The target is an Hpt domain-containing protein from Methylobacterium. Its site is a helical surface where leucine, methionine and other nonpolar side chains are flanked by charged ones. Every structure and binding outcome described here is computed rather than measured.

Target sequence: MSTPELVNASTIDELADVIGMERLEKLIDRFIASLAEAFPGEGRAAAEVGREAHTFVSMAGMLGCDALSEACRTLEHRVKRGEDIAAPLGEARRARDATHDALVRRRGG

The starting design is a helical minibinder of 78 residues: MSDAEEFALELYDFLIEIYDRFKGKKKPDKKTLKKLFKIGKRIKGFFSKNSDDEDYKKLEKLFKRFVDDVEDFLKKLK

Modelled complex:
């Protein structure tokens, strides 16, 4: 019984080995910038939230940010089913913040 | 263009550049080529599972071609 990692070391290490640290850090910096603008405020339409969730499943997944990717998958699924999204949106925001902090620390900033 | 598409295309550019470099070597590193294949397949999977998105369909095809090319090249190596 395990929880998804904030940053999957195996995924990040494979990327670093293939594309190099400079390029990886560039991708991480772009992702950090996207996280800073993710899921803002209140009053957004459910469809907009679902679109953001859809986007972050892929971006987070590509960098091995598995906790955020899974939280966004749950959120997107709830939006598609027309269900209440308050709880999964809260989870996505918490994962966003934790992932952001983890990546900033990894970047060495 | 969406953030996910821009992100994927930038990553694709990095992967294709590395692949092209290794294709030109006398003794290409099979270990790196296998990692390129694994990375490409994983990324392709993210776009194929949500195929209702037209932009994701294009990205899936792009990564599929990459994965197929790497796999074919690997099969030619001993």
């Amino acid at each position: 019984m395990s929880t998804p990692e904030l940053v999957n070391a195996s995924t990040i290490d494979e990327l670093a080995d293939v594309i190099g640290m400079e390029r990886l850090e560039k991708l991480i910096d772009r992702f950090i910038a996207s996280l800073a603008e993710a899921f803002p405020g209140e009053g957004r339409a459910a469809a907009e939230v679902g679109r953001e969730a859809h986007t972050f499943v892929s971006m987070a997944g590509m960098l091995g940010c598995d906790a955020l990717s899974e939280a966004c998958r749950t959120l997107e699924h709830r939006v598609k089913r027309g269900e209440d999204i308050a709880a999964p949106l809260g989870e996505a925001r918490r994962a966003r913040d934790a992932t952001h902090d983890a990546l900033v620390r990894r970047r060495g900033g | 263009m969406s953030d996910a598409e821009e992100f994927a295309l930038e990553l694709y550019d990095f992967l294709i550049e590395i692949y092209d470099r290794f294709k030109g070597k006398k003794k290409p590193d099979k270990k790196t080529l296998k990692k390129l294949f694994k990375i490409g397949k994983r990324i392709k999977g993210f776009f194929s599972k949500n195929s209702d998105d037209e932009d994701y369909k294009k990205l899936e095809k792009l990564f599929k071609r990459f994965v197929d090319d790497v796999e074919d090249f690997l099969k030619k190596l001993k």

Its first helix lies against target R23, L27, R30 and M59, and its second runs past target E14, V18, G61 and M62. A loop and the third helix reach target H54 and S58. Each step edits the incumbent, the best design so far.

Step 1 is D3M, in the binder's first helix, where the aspartate rests against target M59. In the presence of D3M, predicted binding appears unaffected. The methionine lies on target T55 and F56 instead, perhaps exchanging one contact for others of similar worth. The starting design remains the incumbent.

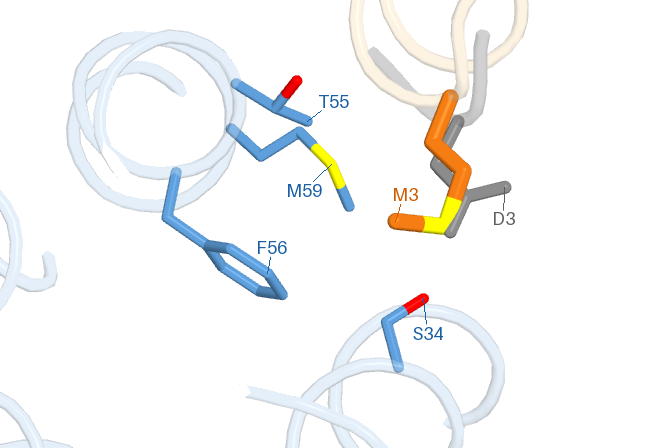
D3M near target S34, T55, F56 and M59, with the old side chain gray, the new one orange and target residues blue. Dashes in these pictures mark polar contacts in a single prediction; the discussion ignores those that don't recur across predictions.

Step 2 pairs F14Y and I18V in the first helix. Binder F14 lies against target I19, R23 and L27, while binder I18 only grazes target V18 and R23. The predicted outcome is a gain in binding. The tyrosine keeps the same partners, and the new valine settles against the target's own V18. A closer nonpolar fit may help, as may a hydroxyl near the polar rim, but the effects cannot be separated. Both edits enter the incumbent.

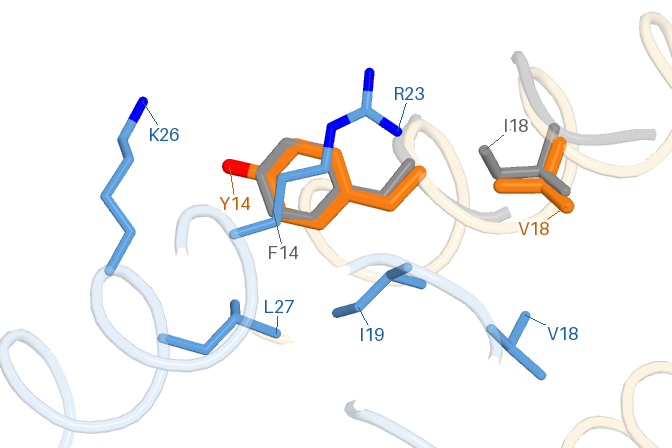
F14Y and I18V with target V18, I19, R23, K26 and L27.

Step 3 combines A4L in the first helix with I43L in the second, where the old residues touch target T55 and M62 respectively. This variant probably binds about equally, by prediction. Binder L43 stays on M62, and L4 meets target M59 as binder D3 loses it, so the added bulk seems mainly to redistribute contacts. Neither edit is kept.

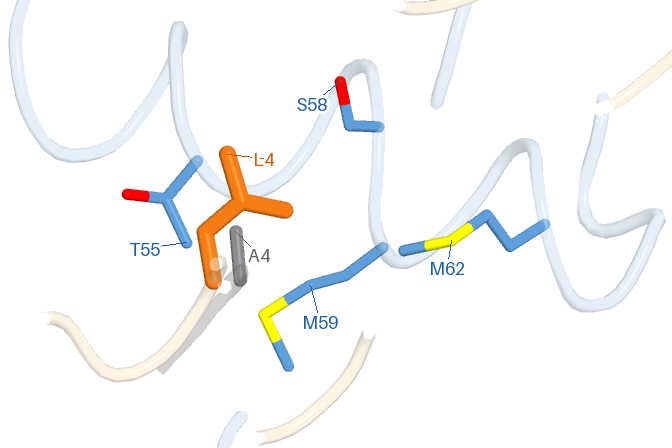
A4L with target T55, S58, M59 and M62.

Step 4 makes E10F, R21Y and R42N. In the first helix, E10 touches target L27 and forms a salt bridge with R30, while R21 sits near the like charge of target R23. In the second, R42 touches target T11, hydrogen-bonds to the G61 backbone and pairs with D66. Computed binding is unaltered. Binder F10 spreads over target K26, L27 and R30, while Y21 and N42 have no lasting partners. New packing and relief of repulsion may offset the lost polar bonds. The incumbent stands.

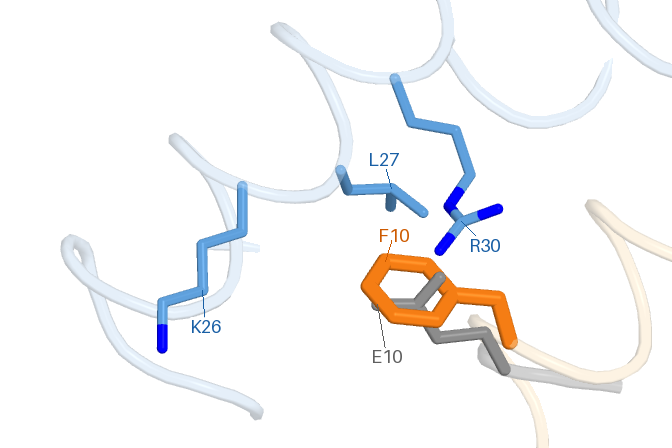
E10F with target K26, L27 and R30.

Step 5 is F7L, in the first helix, where the ring sits among target L27, F31, M59, M62 and L63. The short version is that better binding is predicted. The leucine gives up F31, keeps the others and adds target R30. Binder D3 gains a hydrogen bond to target S34, while E10 loses some packing against R30. A smaller, branched side chain plausibly seats the helix more comfortably in this hydrophobic patch. F7L is carried forward on the strength of this single edit.

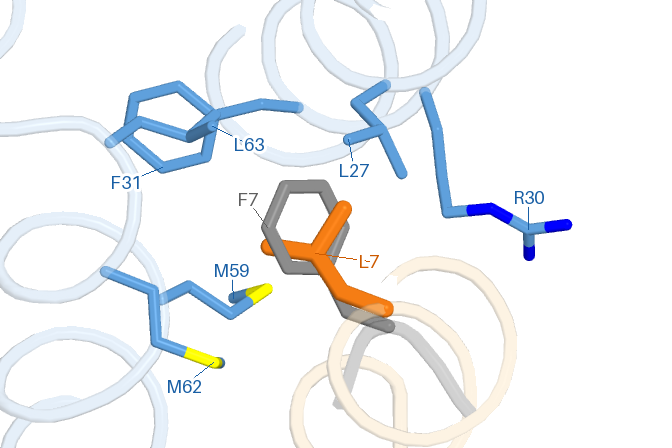
F7L among target L27, R30, F31, M59, M62 and L63.

Step 6 is I43Y, replacing a second-helix residue that leans on target M62. With I43Y present, modelled binding appears diminished. The tyrosine touches M62 and hydrogen-bonds to its backbone, but binder R42 loses its own bond to that backbone, pairing with target D66. Binder E6 and L7 also lose hold of target R30. In this setting the large ring may disturb more than its hydroxyl repays, and the edit is dropped.

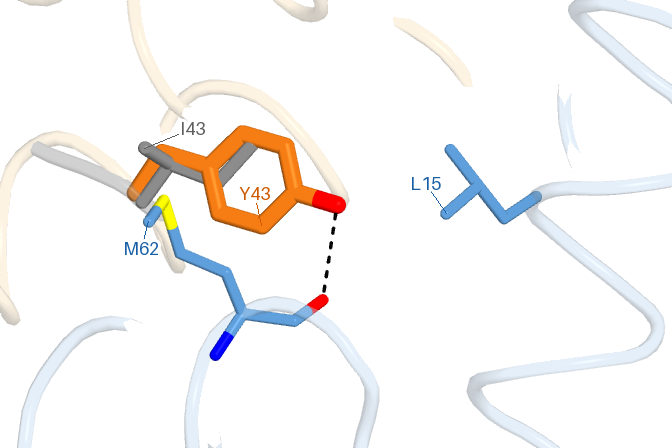
I43Y with target L15 and M62.

Step 7 joins I39K and F46A in the second helix. Binder I39 nestles against target E14, L15 and V18, and F46 covers target G61. The expected outcome is a large loss of binding. The binder adopts a different pose, and neither new residue holds a steady contact. Putting a charge on a largely nonpolar patch while removing a ring probably undermines this helix's grip, though neither edit can be blamed individually. Both are discarded.

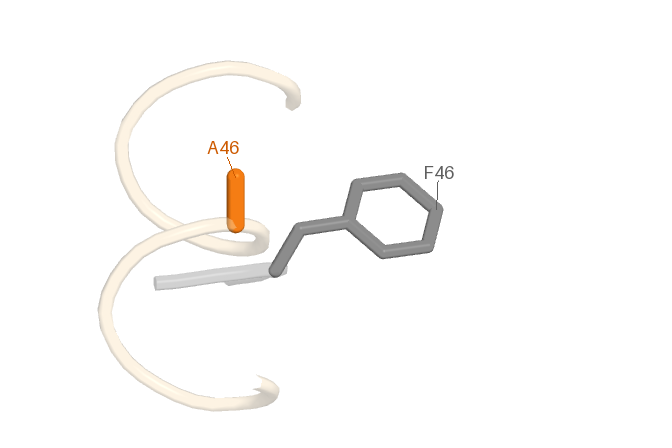
F46A, with the old binder laid onto the new pose and no target residue close enough to draw.

Step 8 makes E10D, Y14F and R42F. Binder E10 touches target L27 and pairs with R30, Y14 lies on target I19, R23 and L27, and R42 contacts target M62 and bonds to the backbone there and at G61. The variant is predicted to bind about equally. Binder D10 and F14 keep their predecessors' partners, while F42 trades the hydrogen bonds for packing on target T11 and M62. The hydroxyl at position 14 thus seems dispensable, at least in this combination. The incumbent is unchanged.

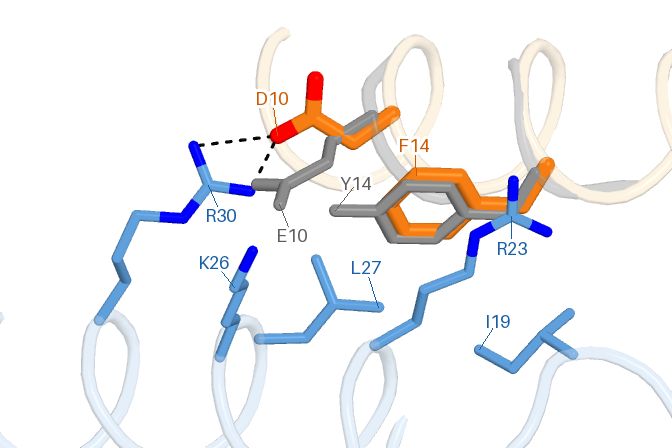
Y14F and E10D with target I19, R23, K26, L27 and R30.

Step 9 is L11Y, at a first-helix position touching target L27. The computation gives unaltered binding. The tyrosine additionally reaches target L15 and M62, hydrogen-bonding to the M62 backbone, while binder L7 loses target L63. The ring may gain its room at a neighbor's expense, and it is not adopted.

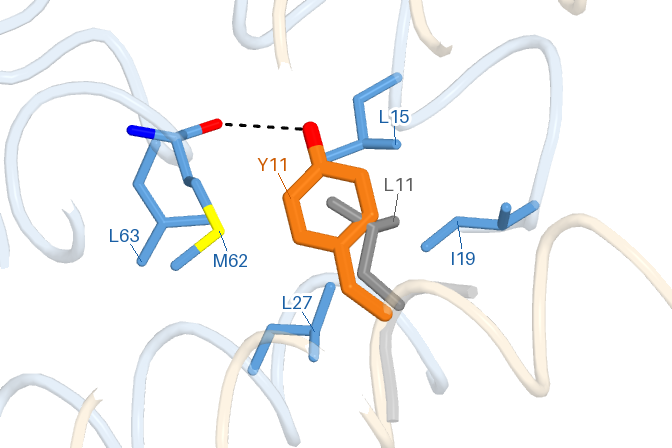
L11Y among target L15, I19, L27, M62 and L63.

Step 10 is N50S, in the binder loop, where the asparagine touches and hydrogen-bonds to target H54. In short, the prediction is likely no change. The shorter serine scarcely reaches the histidine, which suggests that this peripheral bond is worth little. The incumbent keeps N50.

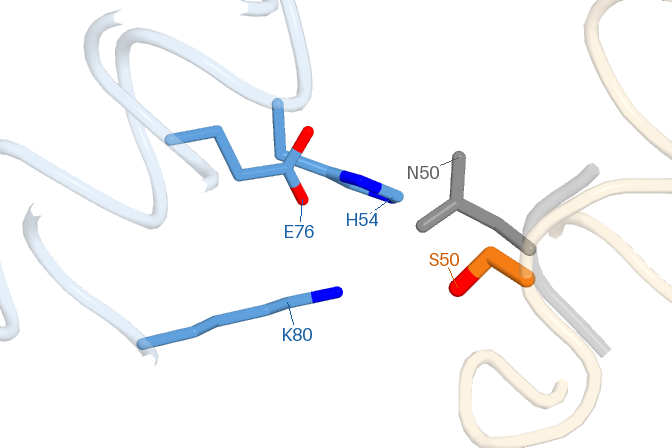
N50S near target H54, E76 and K80.

Step 11 combines L11A, K34E and K49A. Binder L11 touches target L27; in the second helix, K34 has no regular partner and K49 lies near the like-charged target R73. With these edits, predicted binding appears unaffected. The alanine at 11 still touches L27, and the other new residues make no stable contact. Taken with L11Y, this suggests that position 11 tolerates a wide range of sizes. None of the edits is retained.

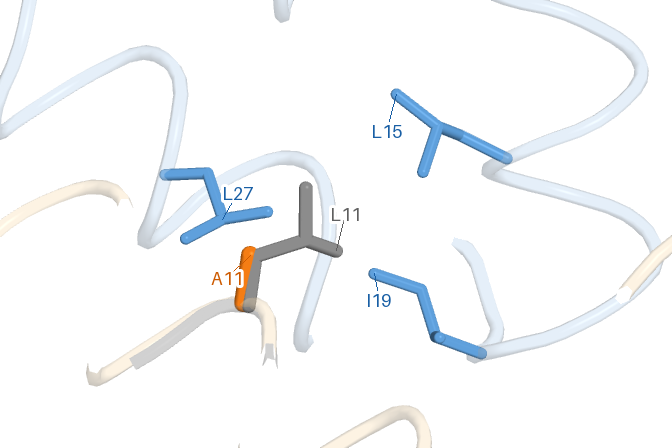
L11A with target L15, I19 and L27.

Step 12 is E6G, at a first-helix glutamate that forms a salt bridge with target R30. The modelled outcome is no real change in binding. Glycine hardly contacts the arginine, so the bridge seems expendable, perhaps because binder E10 also pairs with R30. The incumbent stays.

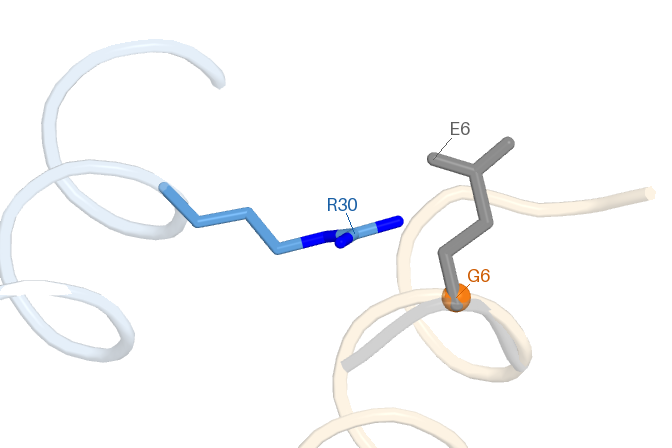
E6G beside target R30.

Step 13 brings together E6I, K38R and F46I. Binder E6 pairs with target R30, K38 lies against and pairs with target E14, and F46 covers target G61. This variant is predicted to bind better. Binder I6 rests against R30, R38 preserves the bridge to E14, and I46 touches target S58, G61 and M62, while binder R42 loses its packing on M62. Glycine leaves an open spot on a helix that a branched side chain may fill well, and arginine's long stem offers nonpolar surface. Either could contribute, but no edit is isolated. All three join the incumbent.

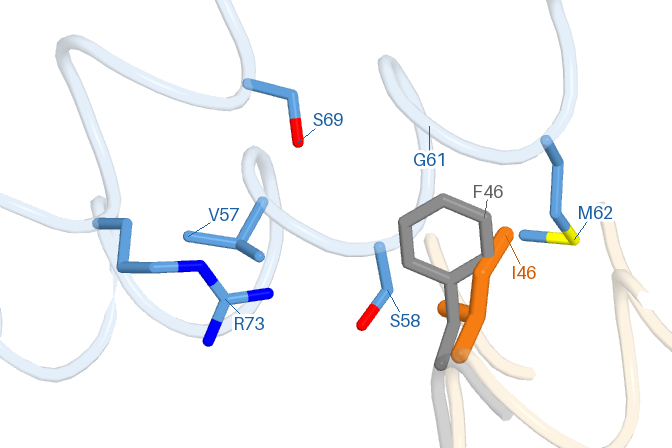
F46I with target V57, S58, G61, M62, S69 and R73.

Step 14 tries N50S on the new incumbent, whose asparagine touches target H54 without the earlier hydrogen bond. Computed binding is unaltered. The serine again only brushes H54, consistent with a minor role for this position, and is not kept.

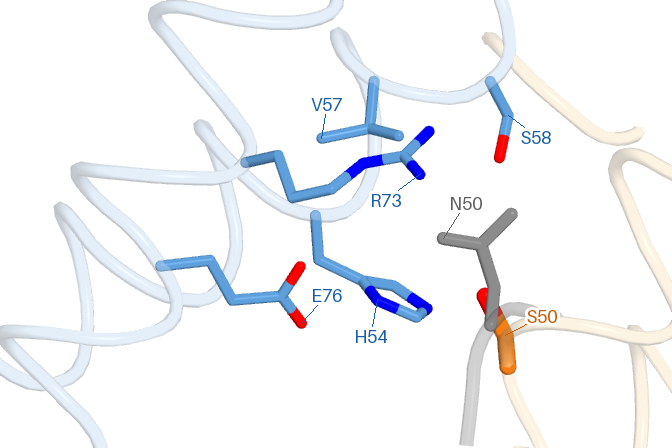
N50S near target H54, V57, S58, R73 and E76.

Step 15 combines N50S with T32I and K44S. Binder N50 touches target H54, whereas T32 and K44, in the second helix, have no steady partners. The short version is no expected change. Binder I32 skims target D17, S50 skims H54 and S44 remains unengaged. A salt bridge appears between binder D52 and target K80, but these changes are probably too peripheral to matter. The incumbent holds.

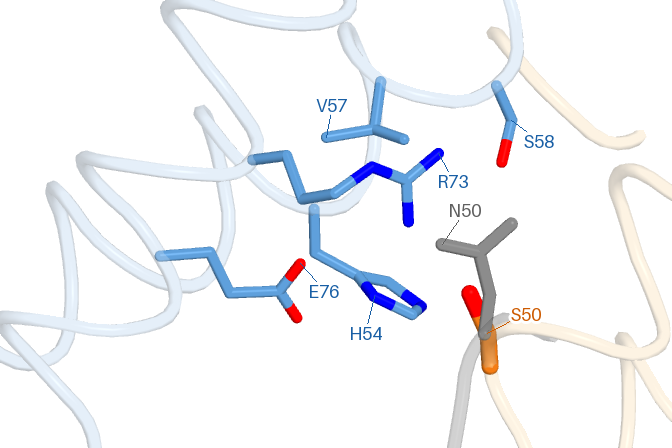
N50S with target H54, V57, S58, R73 and E76.

Step 16 pairs I43Y with Y56A. Binder I43 touches target M62, and Y56, in the third helix, lies against target H54 and S58, hydrogen-bonding to both. In the presence of this pair, predicted binding appears unaffected. Binder Y43 again bonds to the M62 backbone, A56 falls out of contact, and I6 and L7 lose target R30. The contacts do not explain why I43Y was costly earlier while this pair is neutral. Neither edit is kept.

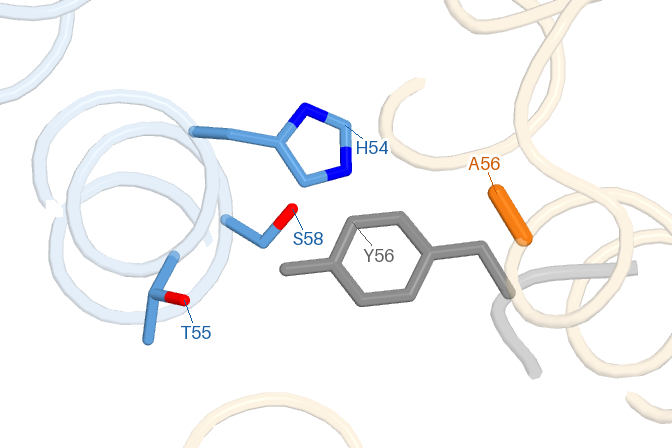
Y56A with target H54, T55 and S58.

The best design overall is the incumbent from step 13, carrying E6I, F7L, F14Y, I18V, K38R and F46I. It is predicted to bind far better than the start, with a confidently modelled interface.

Final sequence: MSDAEILALELYDYLIEVYDRFKGKKKPDKKTLKKLFRIGKRIKGIFSKNSDDEDYKKLEKLFKRFVDDVEDFLKKLK

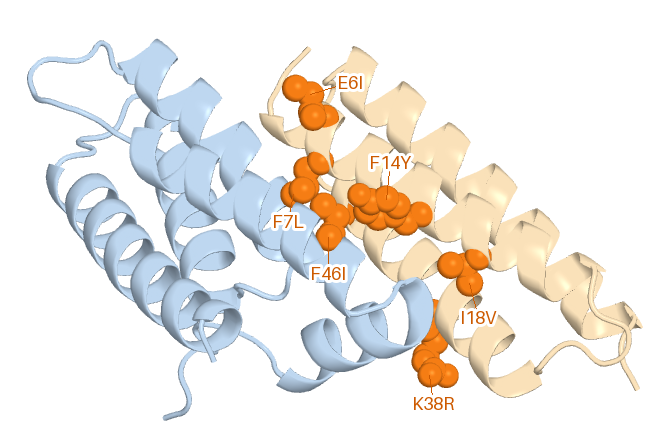
The final complex, with the target pale blue, the binder pale orange and side chains that differ from the start as orange spheres.

The predictions favor a binder that covers this target's nonpolar surface with moderately sized side chains. The clearest preference is leucine over phenylalanine at binder position 7, against target L27, M59, M62 and L63. The best model also has an aromatic ring at 14 over target I19, R23 and L27, valine at 18 against target V18, and isoleucine at 6 against target R30, though these were favored only in combinations. On the second helix, the predictions favor hydrophobic residues at 39, facing target L15 and V18, and at 46, over target G61 and M62.

Around that core, the best model places acidic residues at binder 10 and 17 opposite target R30 and R23, and basic ones at 35 and 38 opposite target D17 and E14. Binder positions 3, 11 and 50 appear tolerant, and added contacts alone do not ensure a predicted gain. The predictions argue most strongly against introducing a charge at 39 together with a small residue at 46, and they advise caution with tyrosine at 43.